# Fitting an antibody Fv to translation initiation factor IF-1

The site on IF-1 from Actinomycetota poses a problem of mixed chemistry. Across a small patch of strands and loops, hydrophobic side chains lie beside acids, bases and exposed backbone. An antibody must cover the greasy parts without stranding the polar groups next to them.

Target sequence: MSNDDYIKASGTVLQVMGNATFKVEVEGGLEVMAKAAGRMRRGRKIRILPGDKVEVEVSTYDPTKGRIVWRYR

Starting Fv: VH: QVQLQQSGAELAKPGASVNLSCKASGYTFINSFMHWVKQRPGQGLEWIGYIEPVLDHISYNQQFKDKATLTADKSSSTAYMQLSRLTYEDSSVYYCARSDYGSTEDNELKVVWGTGTTVTVSS VL: DVLMTQIPLSLPVSLGDQASISCRSSQNLVDDDGDTHLEWYLQKPGQSPKLLIYKVSNRASGVPDRFSGSGSGTDFTLKISRVEAEDLGVYYCFQNLRRPGTFGSGTKLEIK

Computed backbone of the complex, before any changes:
């Protein structure tokens, strides 16, 4: 059902789009529209802001889509 | 506009290897997948795999994993496929195709196909 | 592997007819966001394939509005409301959500 493969990349949040969706510039200059993964949204909501460093799993069928799986300090 | 120029026809003997190229022009290699597809004479299309050259990610159809090797050169915007240990069943037209999603705000899919490279394996 | 079954394999038509081509996948093609990933390609005689439809029903740039796609789950349809000579060729459905990417066997649209 879901995509079992993904491309891991580090990135910087450029813009908050709402509904847990973020525009992220990943390494290599690629721009990805990424949604926060479920584990990022459990318990207390984690605020993700422009400039935050994140780990993104980039889709293997649409490289402009991804999900944020980690926020770096 | 994006164009894909594929290398010329190949004539090879069984057991040999050939190298096919696919040069993209009209933009730089970014945020896209370069796919390779096989079409035997008078037959349908078979997906071989893709390469994403910026993130250095490659995926193969298992049927082609020991047959095809995909590489890319970002500086020349060129993707390559090597076919090894050729047999008569490898005689086909091979296409490259680039799938490209414009921007994160414009999710329109654009797919550009190369003109194809004919490989003929003959003794 | 996802099997993509196209019906019919050959579709003879007169110019101006409506044409309908079916594609059935052995697994659903829905991603985690709820989008369904089914593409249609046309390969005209002697040419490379060209994208017609993506995500079931979205026409690619430059594709005439006489082409429409529909479907859900595992059943998909491509319709041509009035067939023109430039529409002749082989139509393929394609998915790449589930690896490996797989094409349907093709439907040849030809003049009867």
């Amino acid at each position: 059902m879901s995509n079992d493969d993904y491309i891991k990349a580090s990135g910087t949040v450029l813009q908050v789009m709402g509904n847990a969706t973020f525009k992220v510039e990943v390494e290599g200059g690629l721009e990805v529209m990424a949604k926060a993964a479920g584990r990022m949204r459990r318990g207390r909501k984690i605020r993700i802001l422009p400039g935050d460093k994140v780990e993104v799993e980039v889709s293997t069928y649409d490289p402009t889509k991804g999900r944020i799986v980690w926020r770096y300090r | 506009q994006v164009q894909l120029q594929q290398s010329g026809a190949e004539l090879a003997k069984p057991g040999a290897s050939v190298n096919l190229s696919c040069k993209a022009s009209g933009y730089t290699f970014i945020n896209s997948f370069m796919h390779w597809v096989k079409q035997r004479p008078g037959q349908g299309l078979e997906w071989i795999g893709y390469i994403e050259p910026v993130l250095d990610h490659i995926s193969y159809n298992q049927q082609f994993k020991d047959k095809a090797t995909l590489t890319a050169d970002k500086s020349s915007s060129t993707a390559y496929m090597q076919l090894s240990r050729l047999t008569y069943e490898d005689s086909s037209v091979y296409y490259c195709a680039r799938s490209d999603y414009g921007s994160t705000e414009d999710n329109e899919l654009k797919v550009v196909w190369g003109t194809g490279t004919t490989v003929t394996v003959s003794s | 592997d996802v099997l993509m079954t196209q019906i019919p394999l050959s579709l003879p038509v007169s110019l101006g007819d409506q044409a309908s081509i079916s594609c059935r996948s052995s697994q659903n093609l829905v991603d985690d966001d709820g989008d369904t990933h089914l593409e249609w390609y046309l390969q005209k005689p002697g040419q490379s394939p060209k994208l017609l439809i993506y995500k079931v029903s979205n026409r690619a740039s430059g594709v005439p509005d006489r082409f429409s796609g529909s479907g859900s789950g595992t059943d998909f349809t491509l319709k041509i409301s009035r067939v023109e000579a430039e529409d002749l060729g082989v139509y393929y459905c394609f998915q790449n959500l589930r690896r490996p990417g797989t094409f349907g066997s093709g439907t040849k649209l030809e003049i009867k």

All structures and effects on binding come from computation, not measurement. Numbering is sequential along each chain, rather than by an antibody scheme. Binder residues are marked VH or VL, and unmarked residues belong to the target. Each round mutates the incumbent, the best design so far, beginning with an Fv that the model cannot place reliably on IF-1.

## Round 1: VL R to F at position 99

This CDR-L3 mutation is predicted to diminish binding. An aromatic ring replaces a positive charge, but neither design docks convincingly, so contacts cannot explain the decline. The starting Fv remains the incumbent.

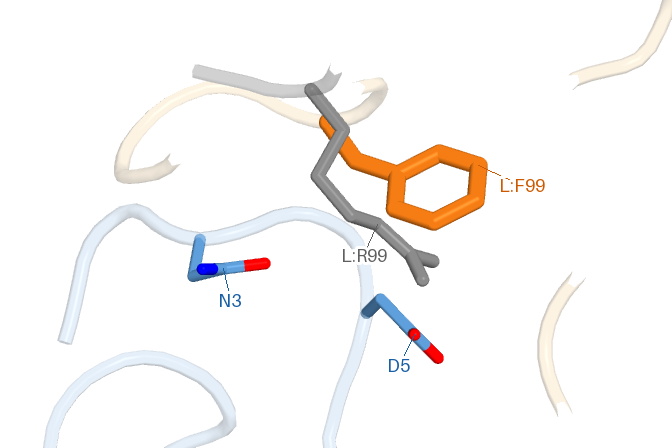
VL R to F at position 99 is shown with target N3 and D5; in close-ups, old side chains are gray, new ones orange and target residues blue. Throughout, dashed lines are the polar contacts of just the one model drawn; some don't hold up in repeat predictions, and the text doesn't count them.

## Round 2: VH I to T at position 30, VH Y to R at position 101, VL R to S at position 99

Predicted affinity is essentially unchanged. The mutations fall in CDR-H1, CDR-H3 and CDR-L3, and the binding mode is still too uncertain to interpret. None is kept.

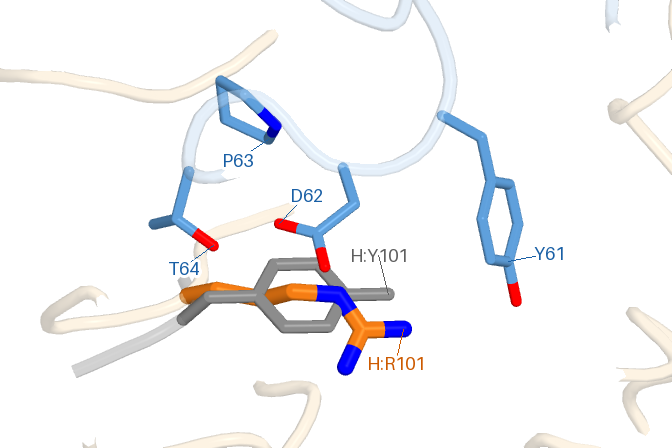
VH Y to R at position 101 is shown with target Y61, D62, P63 and T64.

## Round 3: VL H to Y at position 37, VL N to R at position 96, VL R to S at position 99

Predicted affinity rises sharply, and this variant becomes the incumbent. A defined complex now emerges. In CDR-L1, VL Y37 rests against target Y61 and D62 and hydrogen-bonds to D62 and K65. In CDR-L3, VL R96 lies against Y61, while VL S99 makes no persistent contact.

Tyrosine plausibly suits this loop because it offers a ring for packing and a hydroxyl for the charged neighbors. Arginine's flat end also pairs well with aromatic rings. Still, the mutations arrive together, so none earns sole credit.

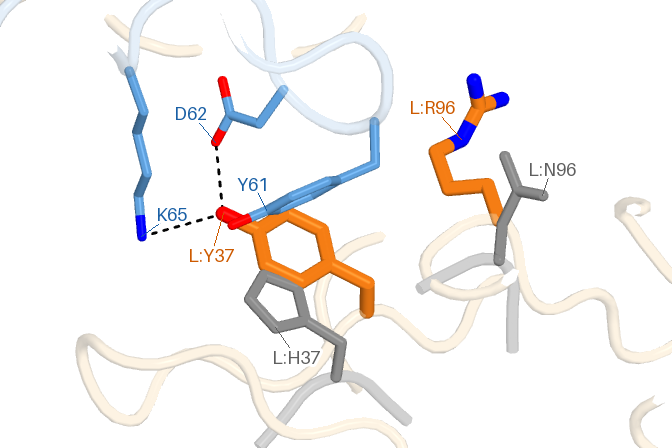
VL H to Y at position 37 and N to R at position 96 are shown with target Y61, D62 and K65.

## Round 4: VH Y to N at position 50, VH T to Q at position 104, VL D to W at position 35

This variant is much less likely to bind, by the model, and is discarded. In the incumbent, VH Y50 touches target T60, VH T104 lies along the E31–M33 strand, and VL D35 forms a salt bridge with K65. The variant has no dependable placement. Tryptophan cannot replace that charge pairing, but any of the mutations could be responsible.

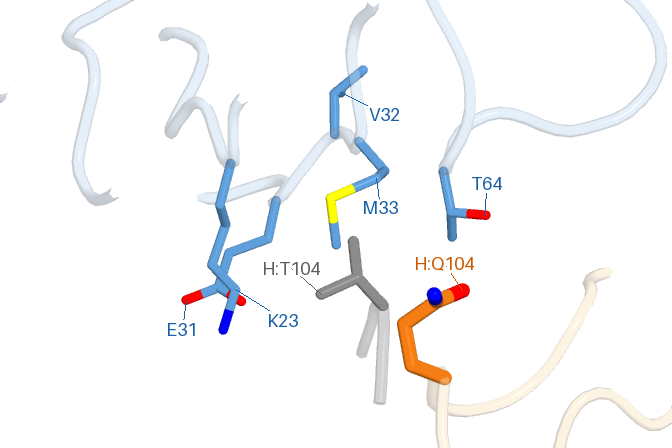
VH T to Q at position 104 is shown with target K23, E31, V32, M33 and T64.

## Round 5: VH Y to F at position 50, VH S to E at position 59

Predicted affinity falls steeply with this CDR-H2 pair, so the incumbent stands. VH Y50, which meets target T60, loses only its hydroxyl, and VH S59 has no regular partner to lose. Yet the model can no longer settle on a complex. The missing hydroxyl or the added acid may matter; the contacts do not say which.

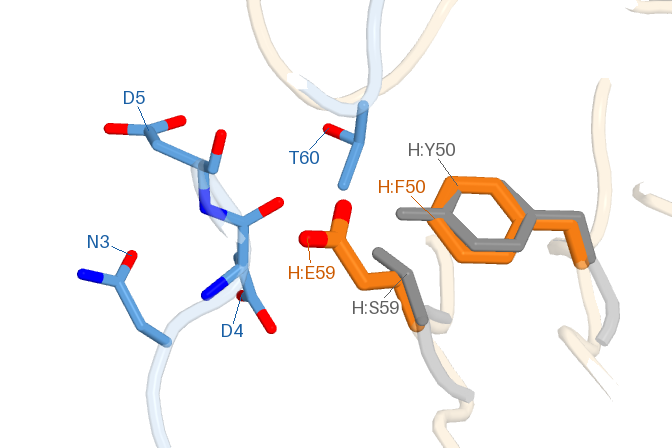
VH Y to F at position 50 and S to E at position 59 are laid onto the incumbent's pose, with target N3, D4, D5 and T60.

## Round 6: VH H to I at position 57, VL D to S at position 31, VL D to Y at position 33

The Fv is predicted to bind far worse, and the mutations are dropped. VH I57 keeps the histidine's contact with target I7. In CDR-L1, VL S31 still touches Y61 but gives up the aspartate's hydrogen bond to it and salt bridge to K65. VL Y33 trades salt bridges with K35 and K65 for packing against K65 and G66 and a hydrogen bond to the G66 backbone.

The Fv shifts, bringing VL K55 near the like-charged K65 and pulling VH F33 and VH L55 off I7. A reasonable inference is that the target's lysines need acidic partners.

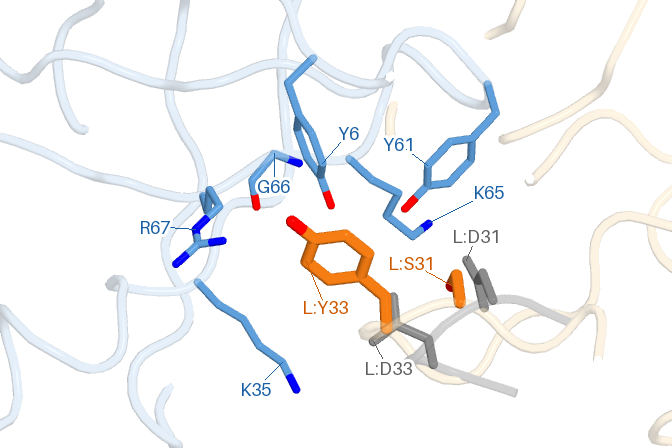
VL D to Y at position 33 and D to S at position 31 are shown with target Y6, K35, Y61, K65, G66 and R67.

## Round 7: VL D to T at position 31, VL Y to L at position 37

These CDR-L1 mutations are predicted to diminish binding severely and are not retained. Between them, the original side chains hydrogen-bond to target Y61, D62 and K65 and balance the lysine's charge. Threonine is uncharged and leucine has no polar group, which may explain why no clear docking survives.

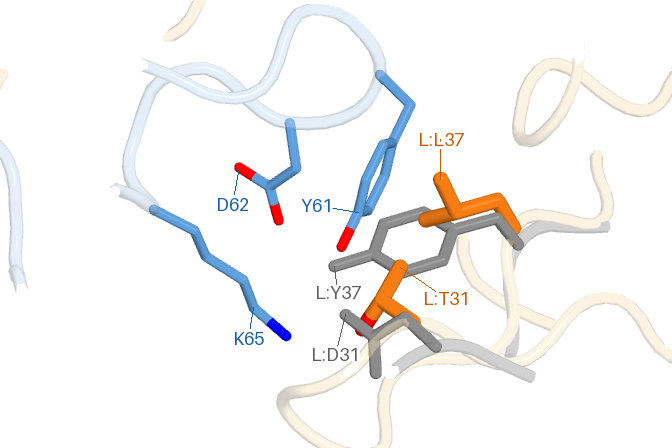
VL Y to L at position 37 and D to T at position 31 are laid onto the incumbent's pose, with target Y61, D62 and K65.

## Round 8: VH N to Q at position 31, VH G to R at position 102

Predicted affinity holds about level, leaving the incumbent in place. In CDR-H1, VH N31 hydrogen-bonds to the backbone of target G28 and L30, whereas the longer glutamine only grazes them. In CDR-H3, arginine adds what glycine lacks: packing against L30 and E31 and a hydrogen bond to the E31 backbone. Gain and loss may cancel.

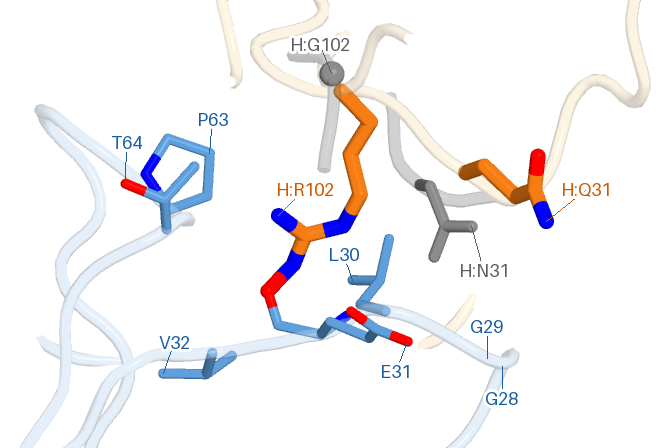
VH N to Q at position 31 and G to R at position 102 are shown with target G28 to V32, P63 and T64.

## Round 9: VH E to V at position 52

The Fv is about as likely to bind as before, by the model, and this CDR-H2 mutation is not adopted. Valine, like glutamate, only brushes target I7. Elsewhere, VH T104 gains a hydrogen bond to E31 and VH L55 leaves A9. Removing the charge here apparently achieves little by itself.

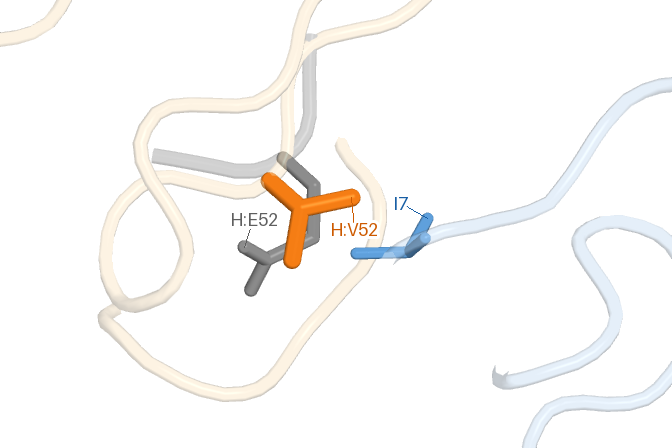
VH E to V at position 52 is shown with target I7.

## Round 10: VH I to N at position 30, VL D to W at position 31

Predicted affinity falls, and the incumbent stays. VH position 30 loses only a faint contact with target G28. VL W31 hydrogen-bonds to Y6 and lies against Y6, S59 and K65, but forfeits the aspartate's hold on Y61 and its salt bridge. The Fv moves, and VH N31 loses its bond to the G28 backbone. The added aromatic surface seems poor compensation for a well-placed charge.

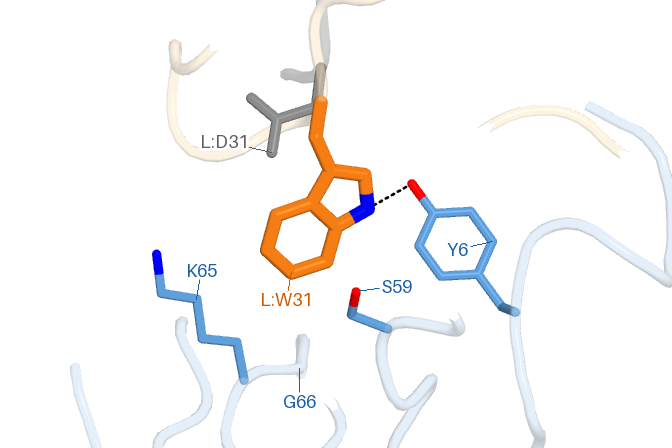
VL D to W at position 31 is shown with target Y6, S59, K65 and G66, the old binder laid onto the new pose.

## Round 11: VH L to D at position 55, VH Y to F at position 101, VH N to L at position 107

The combination is predicted to bind much worse and is set aside. In the incumbent, VH L55 contacts target I7, A9 and E27, an unwelcoming setting for an acid. In CDR-H3, VH Y101 hydrogen-bonds to the Y61 backbone and VH N107 to T64, which neither replacement side chain can do. With the variant's position unresolved, these liabilities cannot be separated.

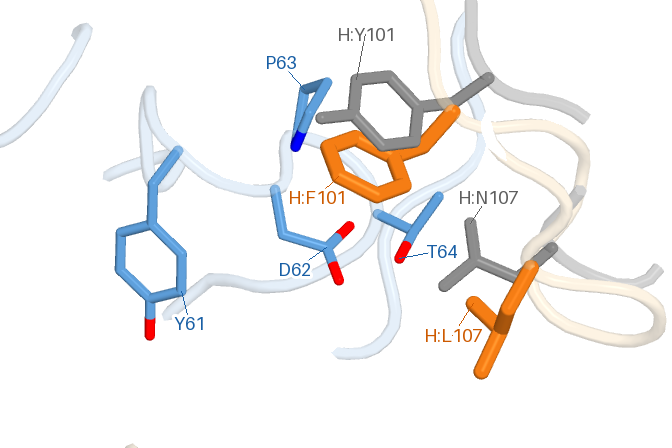
VH Y to F at position 101 and N to L at position 107 are laid onto the incumbent's pose, with target Y61, D62, P63 and T64.

## Round 12: VH E to F at position 52

This mutation is predicted to boost binding and joins the incumbent. Where glutamate merely skims target I7, phenylalanine nestles against I7, L30 and P63. VL R96 also gains a hydrogen bond to the T60 backbone, while VH Y101 leaves T64. Since valine makes no difference here, the gain probably requires a side chain large enough to span this hydrophobic patch.

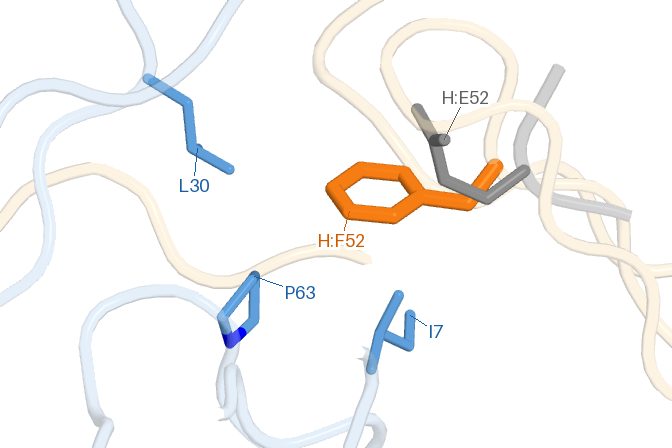
VH E to F at position 52 is shown with target I7, L30 and P63.

## Round 13: VH I to T at position 30, VH F to Q at position 33

Predicted affinity rises, and both CDR-H1 mutations are carried forward. VH Q33 exchanges the phenylalanine's packing against target I7, T60 and P63 for a hydrogen bond to the T60 backbone, just as VL R96 loses its own. VH T30 has no lasting contact. VH L55 reaches V58, VL L97 reaches M1, and VH Y50 leaves T60.

With VH F52 already covering I7 and P63, a polar neighbor may serve better than another ring, although the threonine could contribute too.

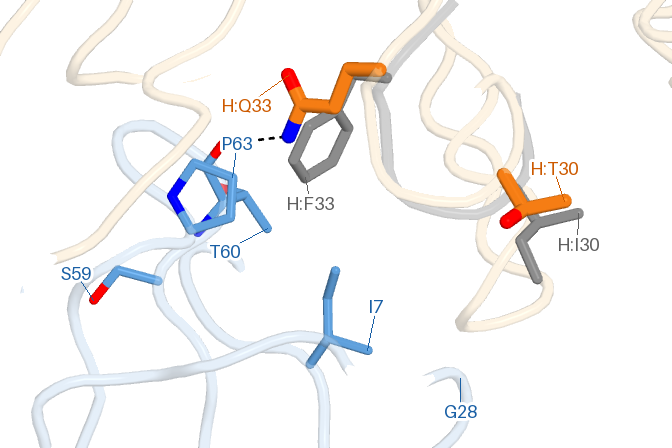
VH F to Q at position 33 and I to T at position 30 are shown with target I7, G28, S59, T60 and P63.

## Round 14: VH F to L at position 52, VH G to N at position 102

A large drop in predicted affinity follows, and the incumbent is retained. VH L52 hardly reaches target I7 and misses L30 and P63, while VH L55 slips off L30 and V58. VH N102, like glycine, only grazes T64. The lost ring is the likelier cause, though replacing glycine could also strain CDR-H3.

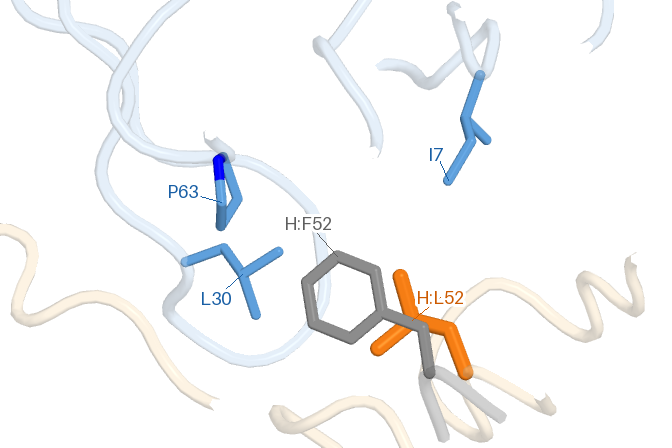
VH F to L at position 52 is shown with target I7, L30 and P63.

## Round 15: VH T to I at position 104

Predicted affinity scarcely moves, so threonine stays. Both β-branched side chains lie along target E31, V32 and M33. Isoleucine adds K23 but loses T64, and VH F52 parts from L30. This CDR-H3 position appears not to need the hydroxyl.

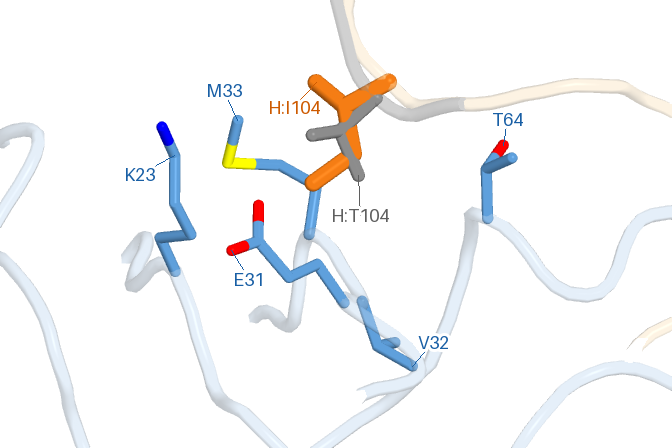
VH T to I at position 104 is shown with target K23, E31, V32, M33 and T64.

## Round 16: VL D to F at position 32

The variant is predicted to bind about equally well and is not kept. The aspartate touches target M1, whereas phenylalanine lies against Y6, K65 and R67, and VL Y37 loses its hydrogen bond to K65. Unlike the other CDR-L1 aspartates, VL D32 forms no salt bridge, which may be why it is replaceable.

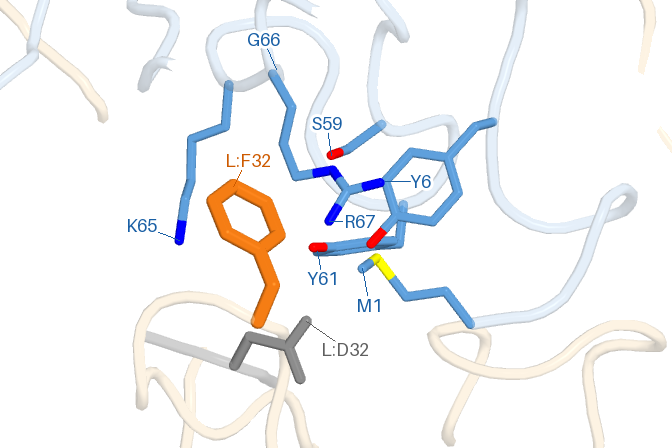
VL D to F at position 32 is shown with target M1, Y6, S59, Y61, K65, G66 and R67.

## Round 17: VH V to Y at position 54, VH L to P at position 55, VL D to H at position 35

By the model, this Fv is far less likely to bind, and the incumbent holds. VH Y54 adds target E27 to the valine's contact with G28. However, VH P55 keeps I7 while losing L30 and V58, and VL H35 reduces a salt bridge with K65 to a glancing touch. Hydrophobic coverage and charge pairing both suffer, and either could drive the result.

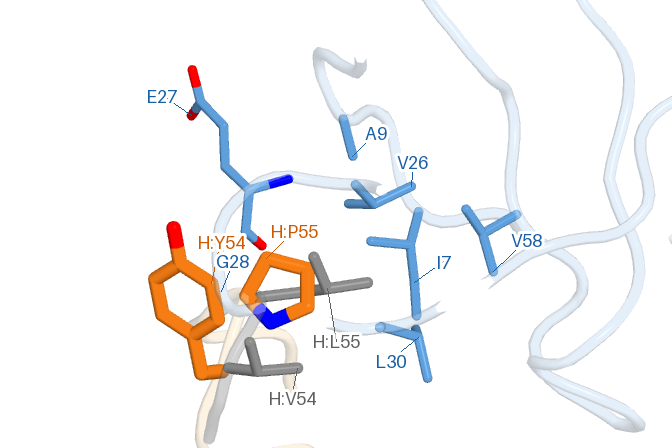
VH L to P at position 55 and V to Y at position 54 are shown with target I7, A9, V26, E27, G28, L30 and V58.

## Round 18: VH Q to Y at position 33, VH E to Q at position 105

The pair is predicted to diminish binding and is rejected. VH Y33 hydrogen-bonds to the backbone of target S59 instead of T60 and presses against T60, Y61 and P63, while VH V54 leaves G28 and VH L55 leaves L30. VH Q105 escapes the glutamate's repulsion with E31 but loses its salt bridge to K23. Crowding by the ring or loss of the charge could be at fault.

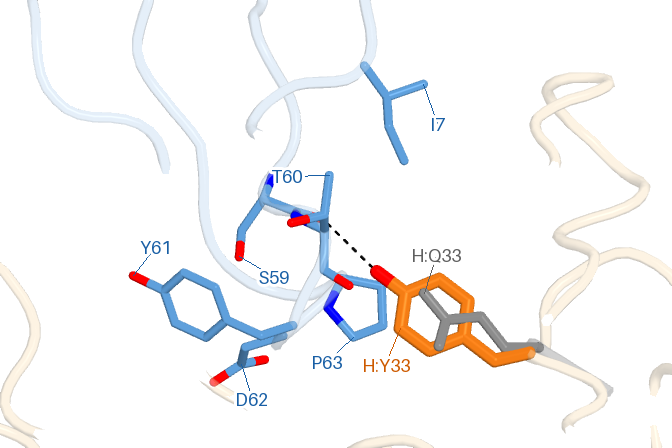
VH Q to Y at position 33 is shown with target I7 and S59 to P63.

## The resulting Fv

The best design is that of round 13, carrying VH T30, Q33 and F52 and VL Y37, R96 and S99. It is predicted to bind far better than the starting Fv, with a confidently modelled interface.

Final Fv: VH: QVQLQQSGAELAKPGASVNLSCKASGYTFTNSQMHWVKQRPGQGLEWIGYIFPVLDHISYNQQFKDKATLTADKSSSTAYMQLSRLTYEDSSVYYCARSDYGSTEDNELKVVWGTGTTVTVSS VL: DVLMTQIPLSLPVSLGDQASISCRSSQNLVDDDGDTYLEWYLQKPGQSPKLLIYKVSNRASGVPDRFSGSGSGTDFTLKISRVEAEDLGVYYCFQRLRSPGTFGSGTKLEIK

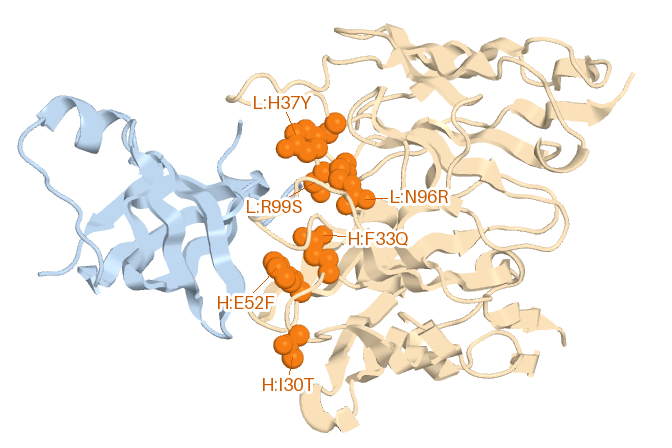
The final complex is shown with the target pale blue, the binder pale orange and side chains that differ from the start as orange spheres.

## What IF-1 asks of a binder

The predictions favor hydrophobic coverage of target I7, L30, V58 and P63, supplied by an aromatic ring at VH 52 and leucine at VH 55. Beside these, they favor amides at VH 31 and 33 that hydrogen-bond to the G28 and T60 backbone. Threonine or isoleucine at VH 104 suits the E31–M33 strand, with VH E105 pairing with K23.

Around target Y61, D62 and K65, the favored arrangement is VL Y37 for packing and hydrogen bonds, VL R96 against Y61, and VL K55 opposite D62. Aspartates at VL 31, 33 and 35 meet K65, with VL D33 also reaching K35.

The predictions argue against neutralizing those aspartates, shrinking VH F52, or putting an acid or proline at VH 55, though this evidence comes from combined mutations. Extra bulk appears to help where it covers a hydrophobic patch, and is a poor bet where it displaces a salt bridge.